A loop glutamate stands out at this site on the translation elongation factor-like protein from unclassified Candidatus Altiarchaeales: the starting nanobody meets it with CDR1, CDR3 and the framework at once. All structures here are computer models, and all binding effects are predicted from them rather than measured.

Target sequence: MVEKQKVGEVFTYFAKPCVAGIKVTDGFLEIGDKILIRGHTTNFEQFIESMQIEHKPIQRAEAGQSIGVKVRERVRPHDVVYKIQANG

Starting nanobody (VHH): EVQLVESGGGLVQPGGSLTLSCAASGFTLRPDLMAWYRQAPGKKRELVAGVTIGGKTMYMDSVKGRFTISRDNAKNSVYLQMNSLRAEDTAVYYCAARAITGGPFGLTYWGQGTLVTVSS

A model of the two together, with the target as the first chain:
Amino acid sequence: MVEKQKVGEVFTYFAKPCVAGIKVTDGFLEIGDKILIRGHTTNFEQFIESMQIEHKPIQRAEAGQSIGVKVRERVRPHDVVYKIQANG
Amino acid sequence: EVQLVESGGGLVQPGGSLTLSCAASGFTLRPDLMAWYRQAPGKKRELVAGVTIGGKTMYMDSVKGRFTISRDNAKNSVYLQMNSLRAEDTAVYYCAARAITGGPFGLTYWGQGTLVTVSS
């Protein structure tokens, strides 16, 4: 079974660079995580291949941080971000 | 100068195996992510498999269980063992490596690609 854990919420989207602004609310995100971004018009999965905070690349984001993540599809404010984990 | 050199592509029958290799040079710091992408004619380039400097792996669903990515940090090299190959795996395979410098998301460098053809 594939499980998902809510880890954050989209607060903005920058269309030119295709970057989602994500507030991490629970747990953490890191490079290599598989995420699901889901909302009214949004439903897709991707791996996190890059992240930034305050214009600097990072490898891991903790709850309470607001980060930029390159995304393969448009996202909207309030879309929910889940981390997808395979059952052990 | 950063360079990525792929090798190992070729023609193989369905069910066969190939190993792709990619050697990276010219990085000031080891790449924090190395990956293989592929692009079939008429399709978008897609991530096949990736591995972080810490050893965390990623696989697209259709290759999981058949492909294995591995990384030699001392050589800045990444390998893709492809088993149980299928016709739909036919594509140009590109090595990619991400430097953590060169921009707010780092900078991804790409190889020139190596063709894998799976045909009976």

Numbering is sequential along each chain, with no antibody scheme. The glutamate is target E49, which hydrogen-bonds with binder Y37 and, through its backbone, with binder R98, while binder L33 rests against it. Each candidate is made from and compared with the baseline, the best design so far.

## Candidate 1: F105Y

The predicted outcome of F105Y is a loss of binding. Binder F105, in CDR3, lies against a patch formed by target V19, S50, M51, Q52, G68, V69 and K70. With tyrosine there, the model cannot place the nanobody reliably. The only addition is a hydroxyl, which may be crowded or lack a hydrogen-bond partner. F105 stays.

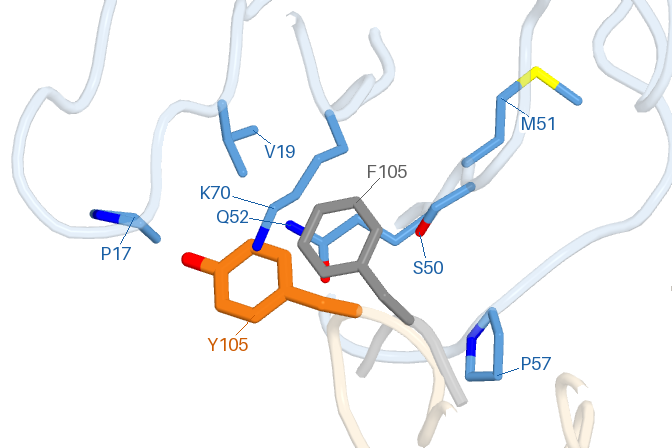
F105Y near target V19, S50, M51, Q52 and K70, with the old side chain in gray, the new one in orange and target residues in blue. Dashes in these pictures mark polar contacts in a single prediction; the description keeps to bonds found in a majority of the models.

## Candidate 2: I100L + F105V

I100L + F105V greatly weakens predicted binding. In the baseline, CDR3 residue I100 only grazes target P57 and Q59, and the variant has no dependable bound structure to compare. A short, branched valine probably cannot cover the surface under the F105 ring, although the pair does not separate the two effects. The baseline stands.

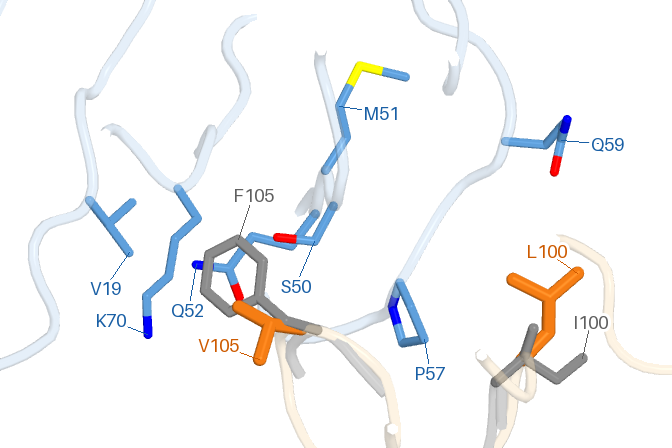
F105V and I100L with target V19, M51, Q52, P57, Q59 and K70.

## Candidate 3: D32V + I100L

If D32V + I100L is made, binding is expected to be better. In CDR1, D32 gives up a hydrogen bond to target Q59, and V32 settles against target I31, which binder L33 now also reaches. L100 packs against target P57 and I58, where isoleucine made only marginal contact.

Both changes add nonpolar contact, and either could account for the gain. The result also points to valine as the likely problem in candidate 2. This pair enters the baseline.

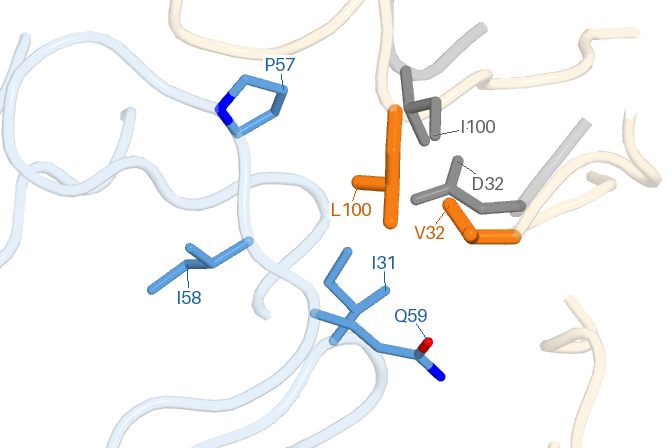
D32V and I100L with target I31, P57, I58 and Q59.

## Candidate 4: L100T + F105W

The computed outcome of L100T + F105W is a large loss of binding. W105 covers the same target residues as phenylalanine. The smaller, polar T100 loses leucine's packing against target P57 and I58, merely brushing P57 and Q59, and binder L33 loses target I31. These contacts implicate threonine, though a cost from tryptophan cannot be excluded. Neither change is kept.

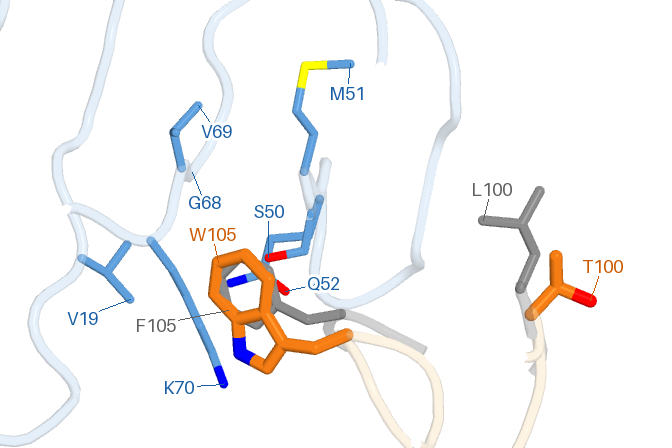
F105W and L100T, with target V19, S50, M51, Q52 and K70.

## Candidate 5: T108V

T108V improves predicted binding. Neither threonine nor valine makes sustained contact with the target from this CDR3 position, so the contacts do not explain the gain. Swapping a hydroxyl for a methyl might help support the loop from within the nanobody. V108 is carried forward.

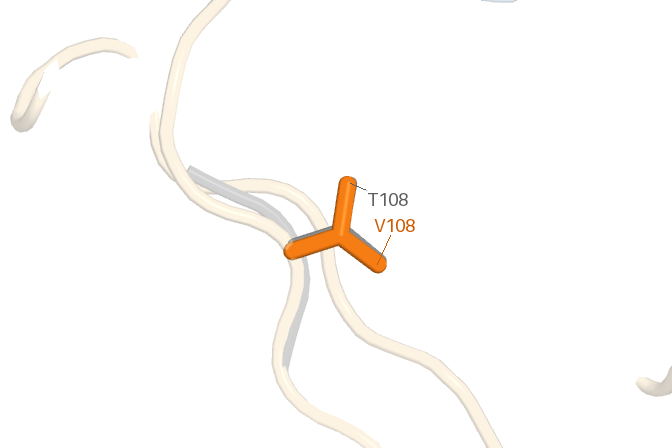
T108V, with no target residue close enough to be drawn.

## Candidate 6: P104N + F105L

With P104N + F105L, binding is expected to be poorer. Binder P104 leans on target H55, whereas N104 hydrogen-bonds with it, including backbone to backbone. L105 retains target S50, M51, Q52 and K70 but no longer reaches V19, G68 or V69. The new hydrogen bonds apparently fail to offset the loss of the aromatic ring, of proline's rigidity, or of both. The baseline is unchanged.

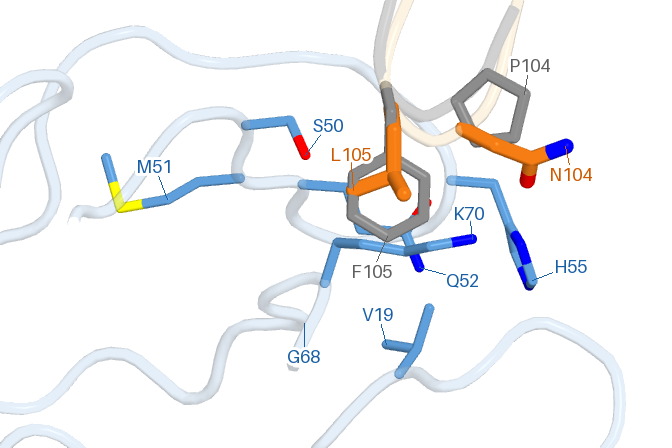
P104N and F105L with target V19, M51, Q52, H55 and K70.

## Candidate 7: K56F + F105Y

The predicted result of K56F + F105Y is a severe loss of binding. In CDR2, K56 forms salt bridges with target E30 and D33 and lies against G32. The variant yields no trustworthy placement. Phenylalanine cannot pair with those acidic side chains, which plausibly compounds the cost already seen for F105Y alone. Both changes are dropped.

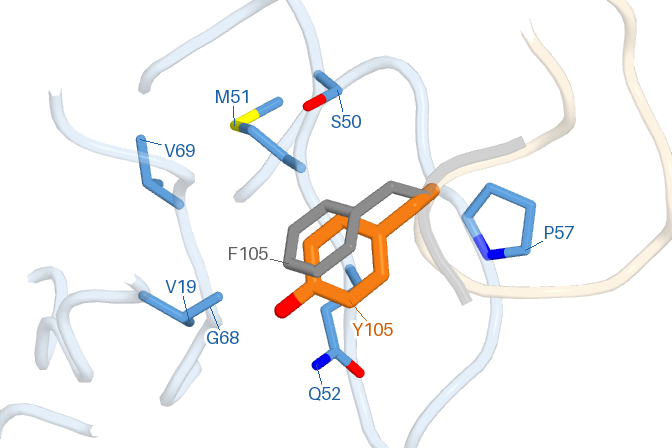
F105Y, with the variant laid onto the earlier design's pose, near target V19, S50, M51, Q52 and V69.

## Candidate 8: L29I

L29I has essentially no effect on predicted binding. This CDR1 position has no lasting contact with the target as either leucine or isoleucine, and an exchange between such similar side chains presumably disturbs little. The baseline keeps L29.

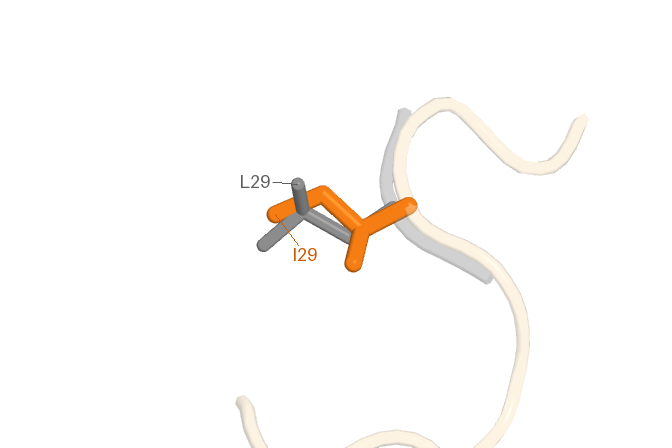
L29I, with no target residue near enough to appear.

## Candidate 9: T52Y

If T52Y is made, binding is expected to be far poorer. The compact T52 of CDR2 sits against target I31, as do binder V32 and L33. With tyrosine, the modelled complex becomes uncertain. A likely reading is that this shared space has no room for a large ring. T52 stays.

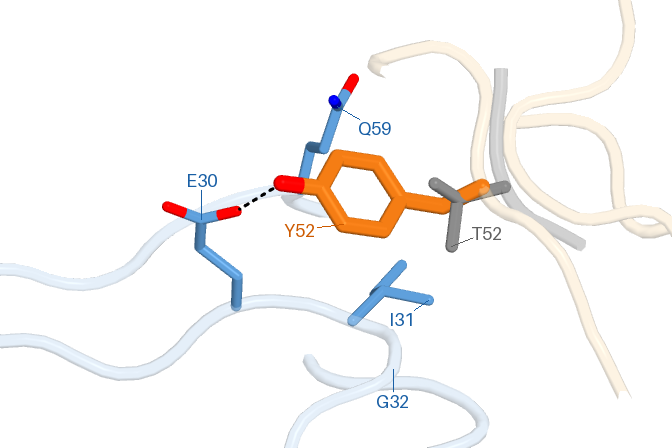
T52Y with target E30, I31, G32 and Q59.

## Candidate 10: T52M + Y59F

The modelled outcome of T52M + Y59F is a loss of binding. M52 keeps contact with target I31 and extends to target Q59, but binder V32 loses its hold on I31. Binder position 59, also in CDR2, only skims target F47 with either ring. As with tyrosine, extra bulk at position 52 seems the likelier cause, here by displacing a neighbour. The pair is set aside.

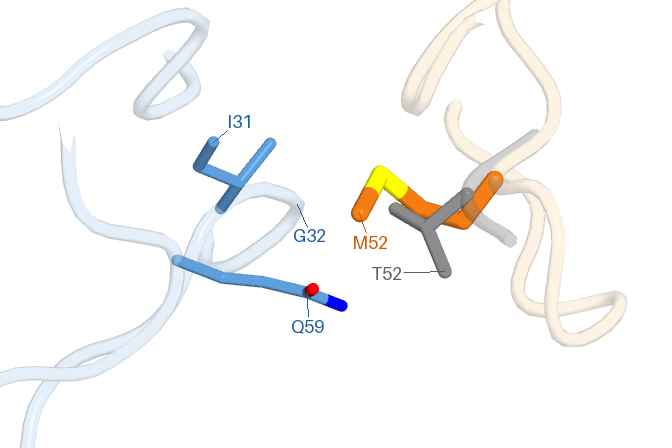
T52M with target I31, G32 and Q59.

## Candidate 11: I53V + F105W + L107R

I53V + F105W + L107R leaves predicted binding about the same. Position 53 in CDR2 grazes target Q59 before and after, and position 107 in CDR3 remains without a stable target partner. W105 again spans the patch that phenylalanine covers. Unless the other changes mask a cost, tryptophan is tolerated, which strengthens the case against L100T in candidate 4. The baseline stands.

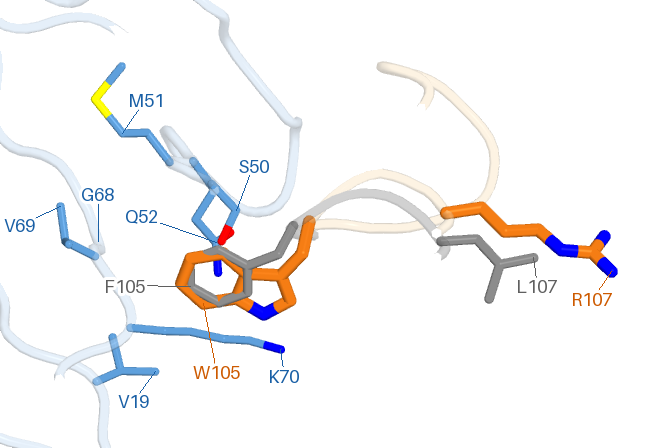
F105W and L107R, with target V19, M51, Q52, G68 and K70.

## Candidate 12: R30S + T101E + L107D

With R30S + T101E + L107D, binding is expected to be better. Binder positions 30 in CDR1 and 107 in CDR3 have no persistent target contact in either form, and E101, like T101, hardly reaches target P57. Direct contacts therefore offer no explanation. Each change makes the nanobody more negative, so longer-range electrostatics may contribute, as may loop shape, but none can be credited alone. All three join the baseline.

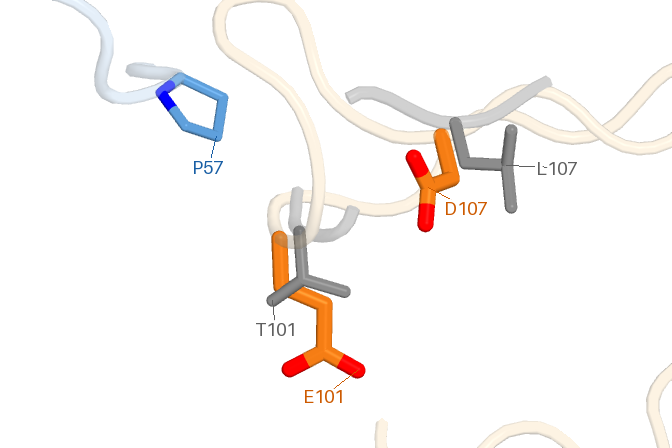
T101E and L107D, with target P57.

## Candidate 13: Y59A

The predicted outcome of Y59A is no real change in binding. Binder Y59 is at the fringe of target F47, and alanine is similarly marginal. Since the whole ring can go at no evident cost, it seems to contribute little to the interface. Y59 remains in the baseline.

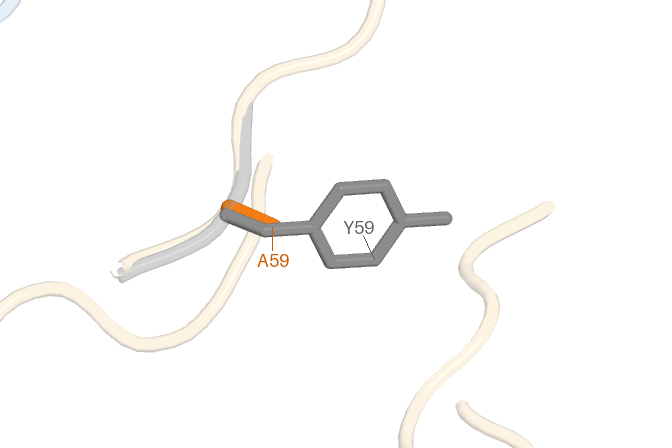
Y59A, with no target residue close enough to be shown.

## Candidate 14: L33H + M58Y + P104Y

L33H + M58Y + P104Y sharply weakens computed binding. In the baseline, binder L33 contacts target I31 and E49, binder M58 lies on target G32 and F47, and binder P104 meets target H55. The variant cannot be positioned with confidence. Aromatic rings introduced into all three CDRs may overfill the interface, but their separate effects are unknown. None is kept.

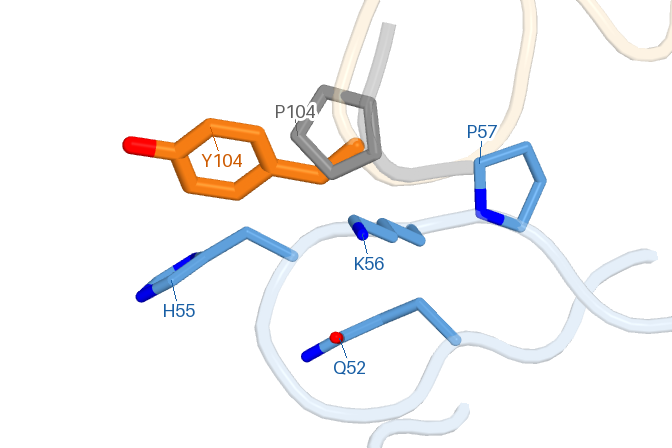
P104Y with target Q52, H55, K56 and P57.

## Candidate 15: L33Y + L100H

If L33Y + L100H is made, binding is expected to be much poorer. Y33 stays against target E49 and gains a hydrogen bond to it, yet both it and binder V32 lose target I31. H100 only brushes target P57, where leucine packed against P57 and I58. The added polar bond appears to be poor compensation for nonpolar packing lost in both places. The baseline keeps both leucines.

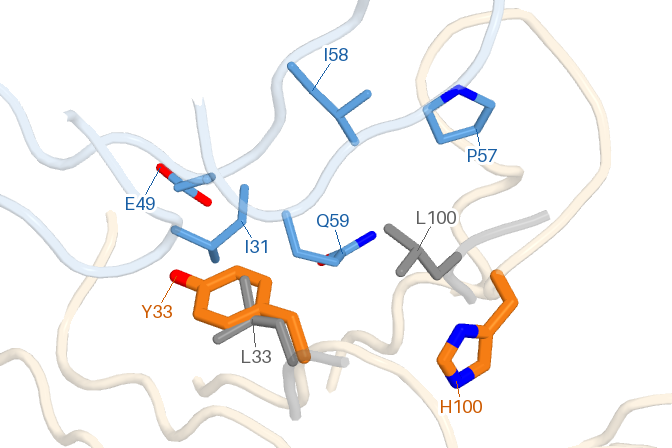
L33Y and L100H with target I31, E49, P57, I58 and Q59.

## Candidate 16: K56G + Y59A + L100V

The predicted result of K56G + Y59A + L100V is a large loss of binding. No reliable bound arrangement emerges. Glycine removes the side chain that paired with target E30 and D33, and valine has less reach than leucine toward target P57 and I58. Because Y59A alone is about neutral, suspicion falls on K56G, L100V or both. The baseline is unchanged.

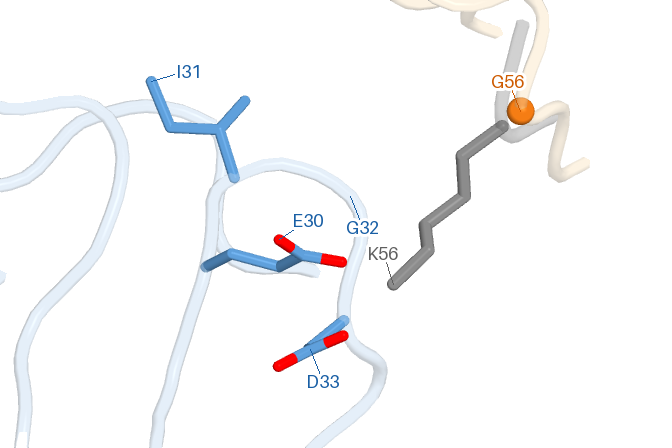
K56G, with the variant laid onto the earlier design's pose, near target E30, I31, G32 and D33.

## Candidate 17: L33T + P104L

L33T + P104L greatly weakens predicted binding. T33 loses leucine's contact with target E49 and scarcely reaches target I31, from which binder V32 also pulls away. L104 keeps target H55 and adds Q52. Lost packing around I31 is a plausible cause, as in candidate 15, though removing proline may also loosen CDR3. Neither change is carried forward.

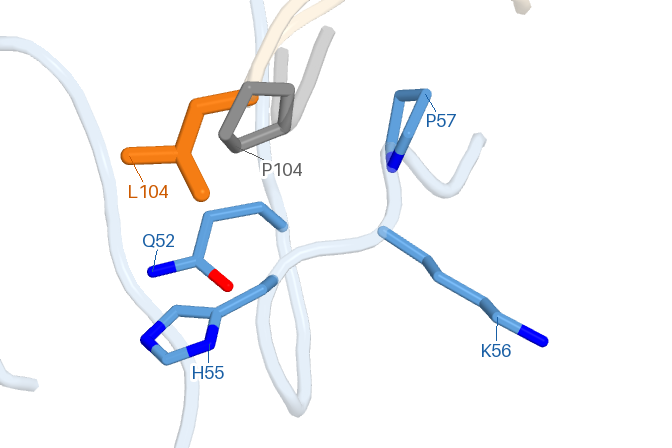
P104L with target Q52, H55, K56 and P57.

## The final design and what the target favors

The best design overall is candidate 12, which is predicted to bind far better than the start and differs from it by R30S + D32V + I100L + T101E + L107D + T108V.

Final sequence: EVQLVESGGGLVQPGGSLTLSCAASGFTLSPVLMAWYRQAPGKKRELVAGVTIGGKTMYMDSVKGRFTISRDNAKNSVYLQMNSLRAEDTAVYYCAARALEGGPFGDVYWGQGTLVTVSS

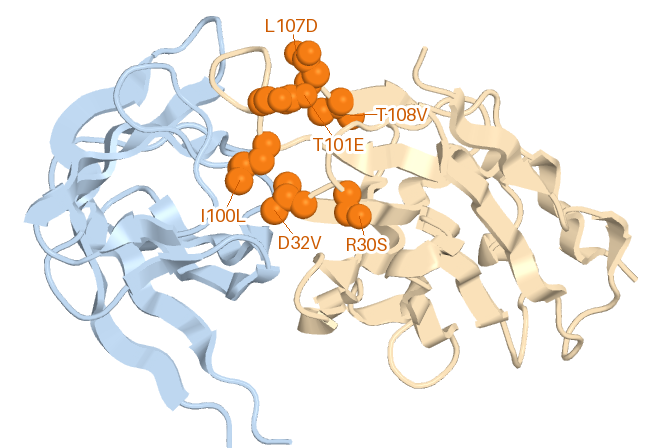
The whole final complex, with the target in pale blue, the binder in pale orange and the side chains that differ from the start as orange spheres.

The predictions favor compact, largely nonpolar packing around target I31, supplied by binder V32, L33 and T52, and a leucine at binder position 100 against target P57 and I58. For the target patch around V19, M51 and V69, they favor an aromatic ring at binder position 105: phenylalanine, with tryptophan apparently tolerated. They also support keeping a positive K56 opposite target E30 and D33, and P104 beside target H55, though both are varied only alongside other changes.

The rest of the modelled interface pairs binder Y37 and R98 with target E49, binder L47 and M58 with target F47, and binder D61 with target K34. None of these is tested individually. Outside the main contacts, binder V108 and the combination of S30, E101 and D107 are favored for reasons that remain unclear.

In the binder, the predictions argue against tyrosine or aliphatic residues at 105, bulk at 52, shorter or polar replacements for the leucines at 33 and 100, and removal of the charge at 56. They also disfavor giving up nonpolar packing at this site in exchange for a new hydrogen bond.